Designing a minibinder against a DUF3168 domain-containing protein

The target was a DUF3168 domain-containing protein, with this sequence: MRDHESALQQALIAHLRADSAIRALLGEPARVWDQAPRDVDWPWLAVGRSESRPVAADGCGVEHTLSLRCASLFSGTEEARAVLAAVRAALHEATLEADGVRTVSIRAIYADVFRSNDQKRIWGVVRVRAVTEEI

The starting binder was: SREQMLREFRKIMGLLKQLIRMAENGITEGFMRILVRAEVWLDDYEDKYGVDPELSAEYEKLMEAIRKANQ

Predicted structure:
């Protein structure tokens, strides 16, 4: 059985890094991480927490729920909002694959932008639902 | 600082426990907003201070509570 979680994460990061709108906002190479480095430049995007479970109907499918987290130091929300919009656009009708695993579906199901409690940064989050299958 | 770390620890732990109670009483409107923000706070904590086993254990309890609520 393939590692669907690792394959999805790899494919998602590669897909977002290749997107032109993402690169315009997050630099070259695009600052998209599984875990952001301590000294990373801003803004950046990272894969956050994930949960997965097998789907019973077809035997080889996995359903995932995960978050993509955006960090911004801009004085207002427009930078984070632009990053989230680019992420949602990049995921629209996307088919992702890596390591013998592909997405059956992937979609943004929730998004939020909010200021940190200390008011020093802006967080953005897109929550994503995906179903993967073995090729 | 250590004091800031402990303050953040307590805030995150409180949010996780609140979310667990909400899931056990039935997931309602507004749950997703609180959940997503708590997850961002936890991720930020781990970026700054590393993984804390108590917060991680509580997060796993939350995930289990959500799974049970969705059954």
């Amino acid at each position: 059985m393939r590692d669907h979680e690792s394959a999805l994460q790899q494919a998602l990061i590669a897909h977002l890094r290749a997107d032109s709108a993402i690169r315009a906002l997050l630099g070259e190479p695009a600052r998209v991480w599984d875990q952001a480095p301590r000294d990373v430049d801003w803004p950046w995007l990272a894969v956050g927490r994930s949960e997965s479970r097998p789907v019973a109907a077809d035997g080889c499918g996995v359903e995932h729920t995960l978050s993509l987290r955006c960090a911004s130091l801009f004085s207002g929300t427009e930078e984070a909002r632009a990053v989230l919009a680019a992420v949602r656009a990049a995921l629209h009708e996307a088919t992702l694959e890596a390591d013998g695993v592909r997405t059956v579906s992937i979609r943004a199901i929730y998004a939020d932008v909010f200021r940190s409690n200390d008011q020093k940064r802006i967080w953005g989050v897109v929550r994503v639902r995906a179903v993967t299958e073995e090729i | 600082s250590r004091e800031q770390m402990l303050r953040e620890f307590r805030k995150i732990m409180g949010l996780l426990k609140q979310l667990i109670r909400m899931a056990e009483n039935g997931i309602t409107e507004g749950f997703m907003r609180i959940l997503v923000r708590a997850e961002v706070w936890l991720d930020d904590y781990e970026d700054k201070y590393g993984v804390d086993p108590e917060l991680s254990a509580e997060y796993e309890k939350l995930m289990e509570a959500i799974r049970k609520a969705n059954q």

All structures and binding effects here were computed rather than measured, and could be mistaken.

1. The predicted effect of the binder replacements V40A and Y59N was about neutral. On helix 2, alanine kept V40's packing against target F114 and W123 but no longer reached R69 or V125. On helix 3, N59 only grazed target R49, where tyrosine had packed. New packing by binder V36 and W41 may have compensated. The starting design remained the incumbent, the best so far.

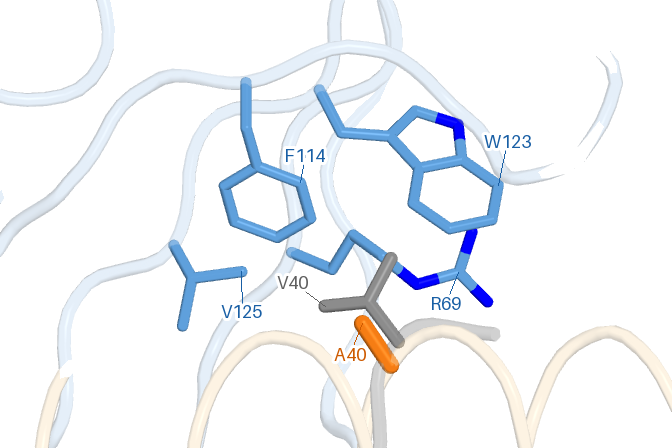
V40A beside target R69, F114, W123 and V125, with the old side chain gray, the new one orange and target residues blue. These views use one predicted model apiece and draw its polar contacts as dashes; a bond that most other predictions lack is treated as absent in the text.

2. For K11N, R33K and V36T, the computed result was a large gain in binding. On helix 2, threonine kept valine's packing against target Y110 and V125, added F114 and hydrogen-bonded to R127, plausibly because it offered a hydroxyl at a similar size. K33 formed a salt bridge with target D112, which arginine had only brushed, while binder R37 lost its own. On helix 1, N11 preserved a hydrogen bond to target N117, and binder E8 gained a backbone hydrogen bond there. All three replacements were carried forward, their shares of the credit unknown.

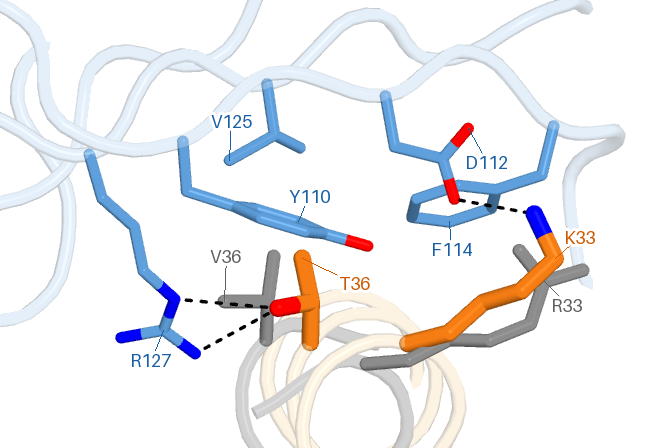
V36T and R33K with target Y110, D112, F114, V125 and R127.

3. What I27E, R37Y and W41Y did, basically, was sharply reduce predicted binding. The binder's loop position 27 made no lasting contact either way, and position 37 still lay against target F114. Binder W41 had hydrogen-bonded to the backbone of target R115, whereas tyrosine bonded to N117. Binder E8 lost its hold on that same N117, suggesting a poorer fit along the target's loop.

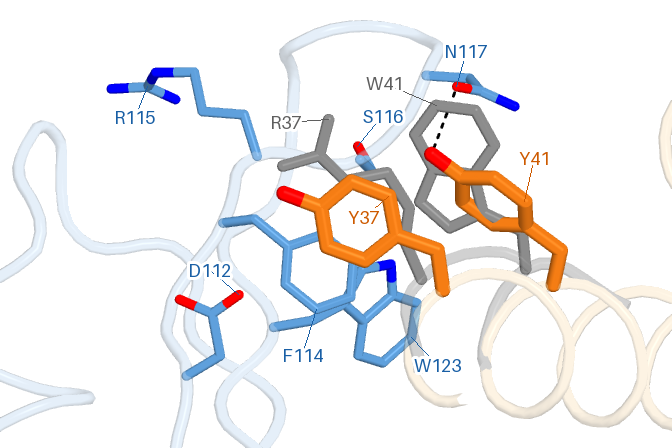
W41Y and R37Y with target D112, F114, R115, S116, N117 and W123.

4. The computed verdict on K33R, T36V and W41Y was reduced binding. The two reversions gave up the salt bridge to target D112 and the hydrogen bond to R127, while tyrosine lacked tryptophan's bond to the R115 backbone. Binder R37 took over the bridge to target D112, apparently without making up the difference.

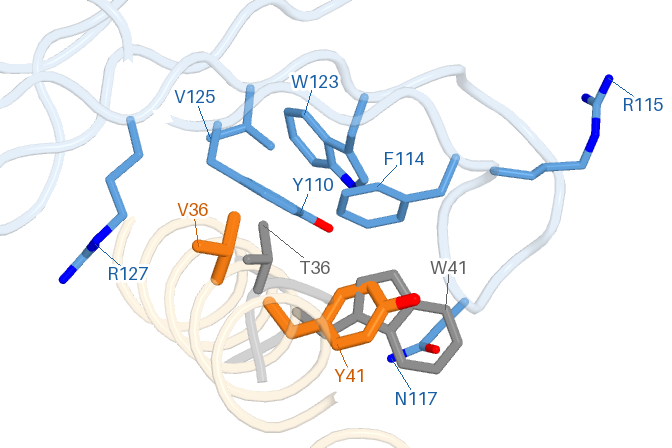
W41Y and T36V with target Y110, F114, R115, N117 and R127.

5. D44N and D47K in the binder were expected to lower affinity greatly. These helix 2 aspartates had paired with target R121 and R69, respectively. The variant could not be placed reliably, so its contacts were unknown, but removing acids and adding a lysine opposite arginines probably spoiled the charge match.

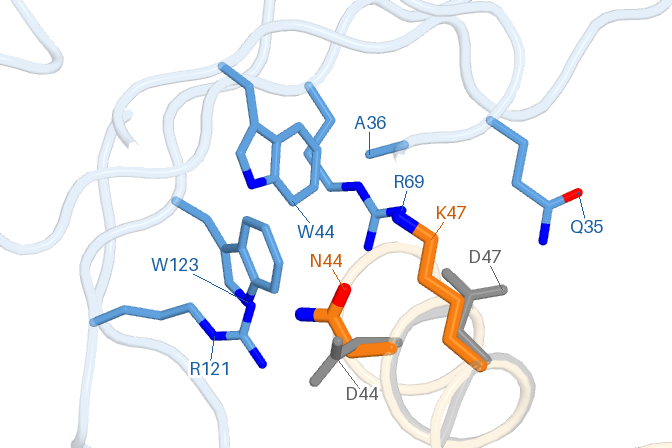
D44N and D47K laid onto the earlier design's pose, near target R69, R121 and W123.

6. Per the model, binding after W41H, D43E and K48H moved steeply downward. Binder H41 scarcely reached the target loop where tryptophan had rested on S116 and N117, and H48 lost lysine's salt bridge to target D118. The longer E43 traded a bridge with target R49 for one with R69. The losses along the loop may have outweighed the new contacts.

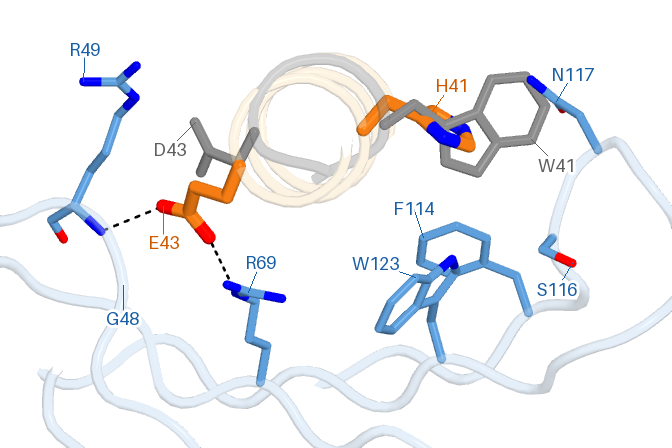
D43E and W41H with target R49, R69, F114, S116 and N117.

7. The predicted effect of T36L, V40F and K48G was strongly detrimental, and no trustworthy bound arrangement emerged. Binder T36 and V40 had both sat against F114 on the target's strands, where larger side chains may not have fitted. Glycine also removed the side chain that had paired with target D118.

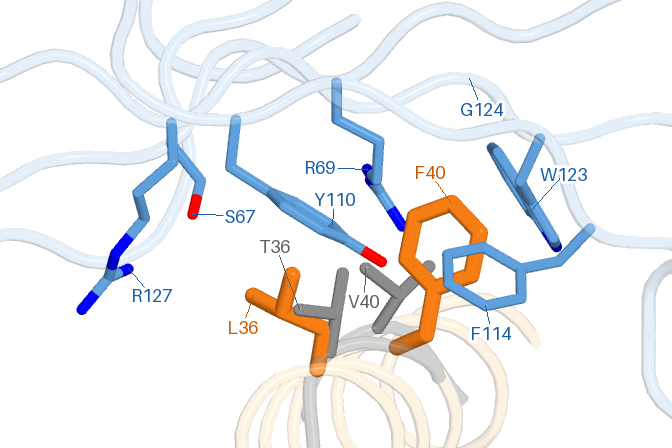
V40F and T36L with target R69, Y110, F114, W123 and R127.

8. For L35I and K48G, the modelled result was a large loss relative to the incumbent, again without a dependable placement. Binder L35 had only skimmed target R127, whereas K48 had bridged to target D118. Beyond that missing charge, glycine and the beta-branched isoleucine both favor helices less than the residues they replaced, so helix 2 may have been destabilized.

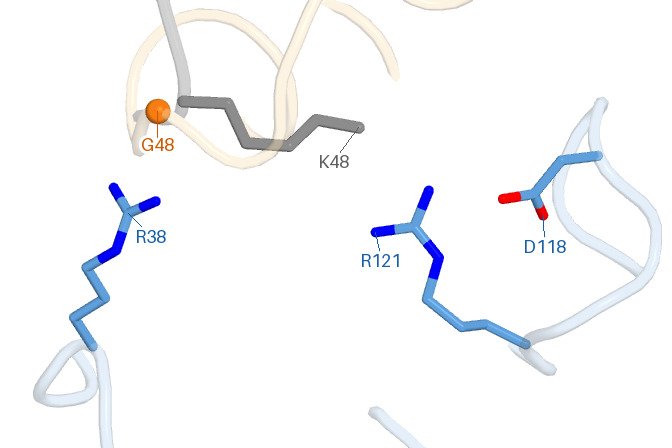
K48G with target R38, D118 and R121.

9. What E8L and E39K did was cut predicted binding severely. Binder E39 had formed a salt bridge with target R127, and lysine put a positive charge beside that arginine, probably repelling it. On helix 1, L8 lost glutamate's contacts with target N117 and D118, and binder N11 lost its hydrogen bond too.

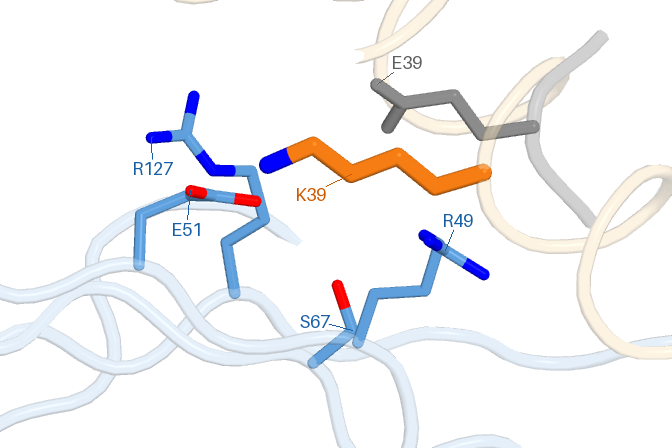
E39K with target R49, E51, S67 and R127.

10. The predicted verdict on T36V and W41Y was weaker binding. Valine, lacking a hydroxyl, lost the hydrogen bond to target R127 along with packing on F114, and tyrosine bonded to target N117 instead of the R115 backbone. Binder K33 was left in place this time, so the pair was enough to cause a loss without the K33R of step 4.

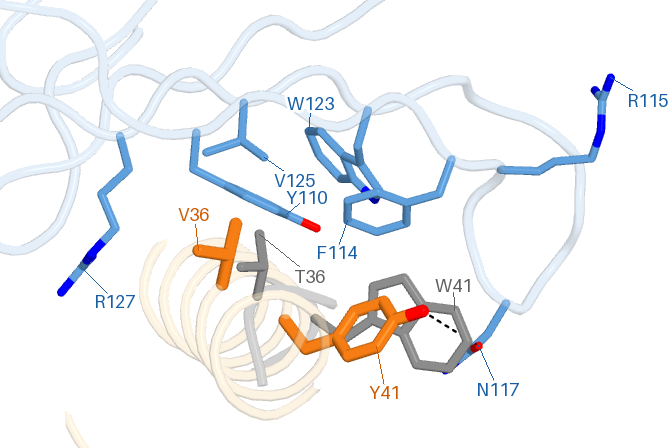
W41Y and T36V with target Y110, F114, R115, N117 and R127.

11. K33R, D43L and D44A were expected to lower affinity. Each cost a salt bridge, to target D112, R49 and R121 respectively, although A44 still leaned on target W123. Nonpolar side chains seemed a poor exchange for acids on this arginine-rich surface, and arginine at binder position 33 again failed to reproduce lysine's pairing despite sharing its charge.

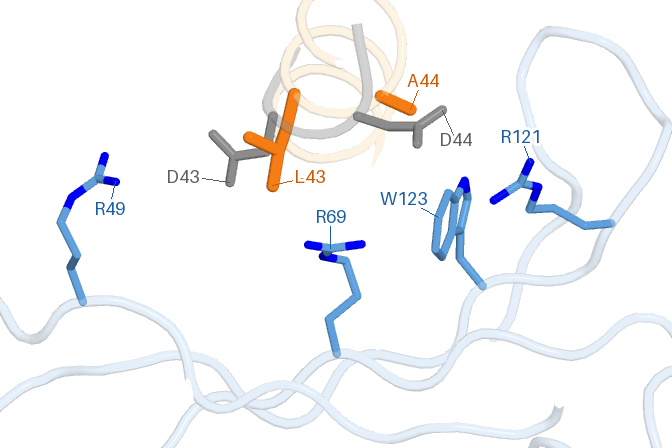
D44A and D43L with target R49, R69, R121 and W123.

12. Modelled binding after I12V, D44S and K48R moved downward. Binder position 12 stayed at the fringe of target N117, and R48 kept lysine's bridge to target D118. Serine retained packing on target W123 but lost aspartate's bridge to R121. That was the clearest contact change, though this step did not isolate it as the cause.

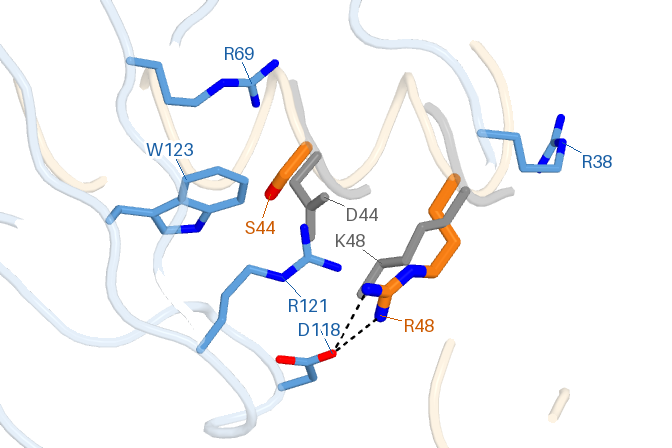
D44S and K48R with target R38, R69, D118, R121 and W123.

13. The predicted effect of D47E and M63K on binding was favorable. The longer E47 kept the salt bridge to target R69, and K63 on helix 3 just reached target E51, where methionine had made no stable contact. Binder D44 lost its bridge to target R121. Easier reach or a weak charge attraction might have helped, but the contacts did not really explain the gain. This variant became the incumbent.

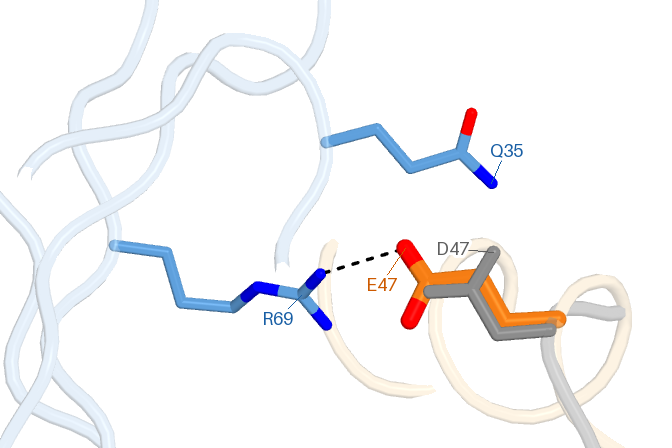
D47E with target Q35 and R69.

14. For L35W, T36W and K48R, the computed result was a large loss relative to the new incumbent. Binder W35 lost leucine's faint touch on target R127. W36 lay against target Y110 and R127 but gave up threonine's hydrogen bond and its packing on F114 and V125, suggesting that the ring was too bulky. Binder R48 lost the bridge to target D118 and sat near the like-charged R121.

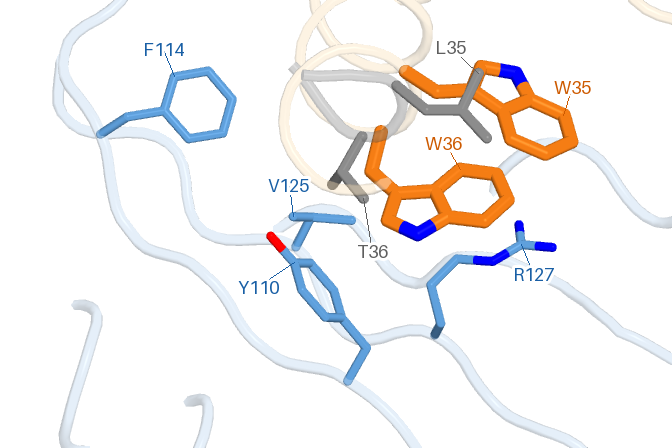
T36W and L35W with target Y110, F114, V125 and R127.

15. What T36L and W41Y did was reduce predicted binding. Here tyrosine preserved the bond to the target's R115 backbone, so losing that bond could not account for every setback involving W41Y. Leucine touched target R127 without hydrogen-bonding to it and left F114, while binder K33 lost its bridge to target D112. A poorer fit around position 36 was a plausible cause.

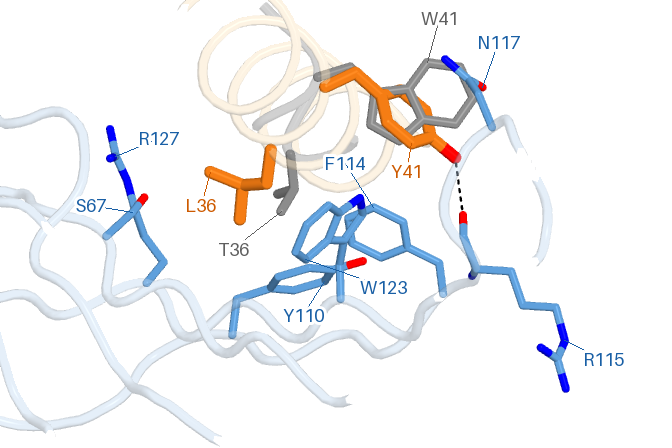
W41Y and T36L with target Y110, F114, R115, N117, W123 and R127.

16. E8L, R37I and D43S were expected to lower affinity substantially. Leucine again let go of target N117 and D118, and serine could not maintain aspartate's salt bridge to target R49. Isoleucine still packed against target F114, but binder W41 lost its contacts with target R115 and S116. Both the loop and the strands thus appeared less firmly held.

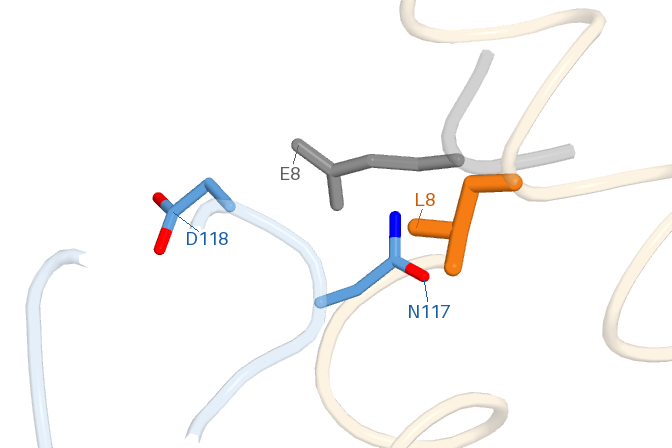
E8L with target N117 and D118.

17. Per the model, binding after N11G and R37Y fell far below the incumbent's. Glycine removed the hydrogen bond to target N117, and binder E8 lost its contacts there too. Tyrosine covered target F114 as arginine had. Glycine may have loosened helix 1, but E8 had also let go in step 3, which shared R37Y, so either replacement could have been responsible.

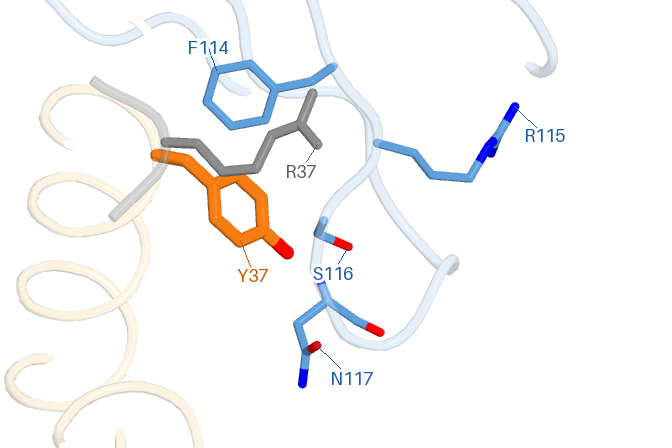
R37Y with target F114, R115, S116 and N117.

18. The computed verdict on E39R and V40R was greatly reduced binding, with the binder's position left uncertain. Binder E39 had paired with target R127, and V40 had nestled against target R69, F114 and W123. Long, positive side chains probably brought both crowding and repulsion to this patch.

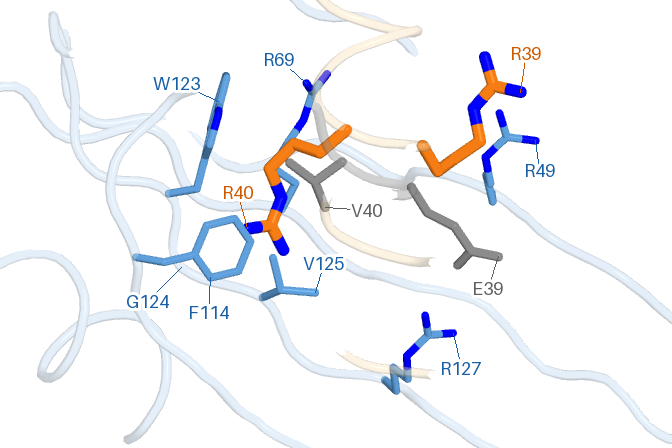
V40R and E39R laid onto the earlier design's pose, near target R49, R69, F114, W123 and R127.

19. The predicted effect of M32E and T36A was strongly detrimental. On helix 2, E32 stayed against target Y110 and exchanged methionine's packing on R127 for a salt bridge. Alanine kept only target Y110, losing F114, V125 and the hydrogen bond to R127. The new charge pair apparently could not replace the close fit of methionine and threonine.

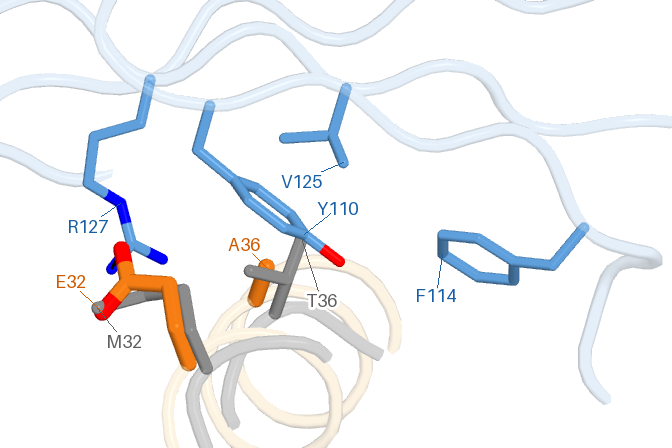
T36A and M32E with target Y110, F114, V125 and R127.

The best design overall came from step 13. It carried K11N, R33K, V36T, D47E and M63K, had a confidently modelled interface, and was predicted to bind far better than the start.

Its sequence was: SREQMLREFRNIMGLLKQLIRMAENGITEGFMKILTRAEVWLDDYEEKYGVDPELSAEYEKLKEAIRKANQ

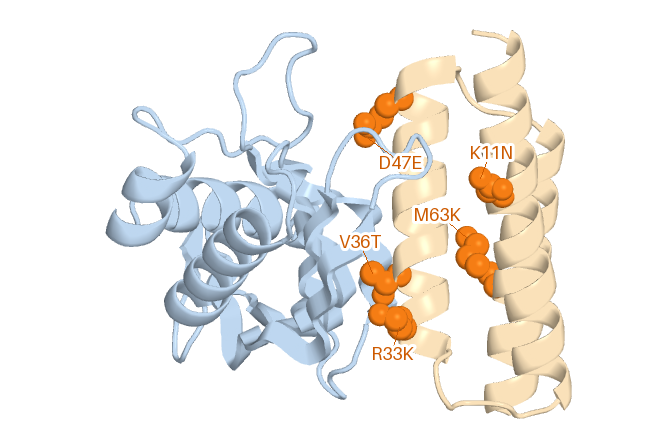
The whole final complex, with the target pale blue, the binder pale orange and side chains that differ from the start as orange spheres.

The predictions favored a binder whose helix 2 laid compact side chains against the target's strands. Binder T36 combined packing on target Y110, F114 and V125 with a hydrogen bond to R127, while V40 rested on target F114 and W123. Alanine at position 40 was tolerated in the starting design. Around this center, the predictions favored complementary charges, with binder E39, D43 and E47 facing target R127, R49 and R69, and binder K33 and K48 facing target D112 and D118. They also favored keeping binder M32 and D44, and holding the target's loop around N117 with the large ring of binder W41 and the polar E8 and N11.

Because replacements always came in groups, the preference at any one position remained an inference. With that caution, the predictions argued against bulk at binder positions 36 and 40, loss of the hydroxyl at 36, smaller rings at 41, glycine in the helices, and positive or nonpolar side chains in place of the acids facing the target's arginines.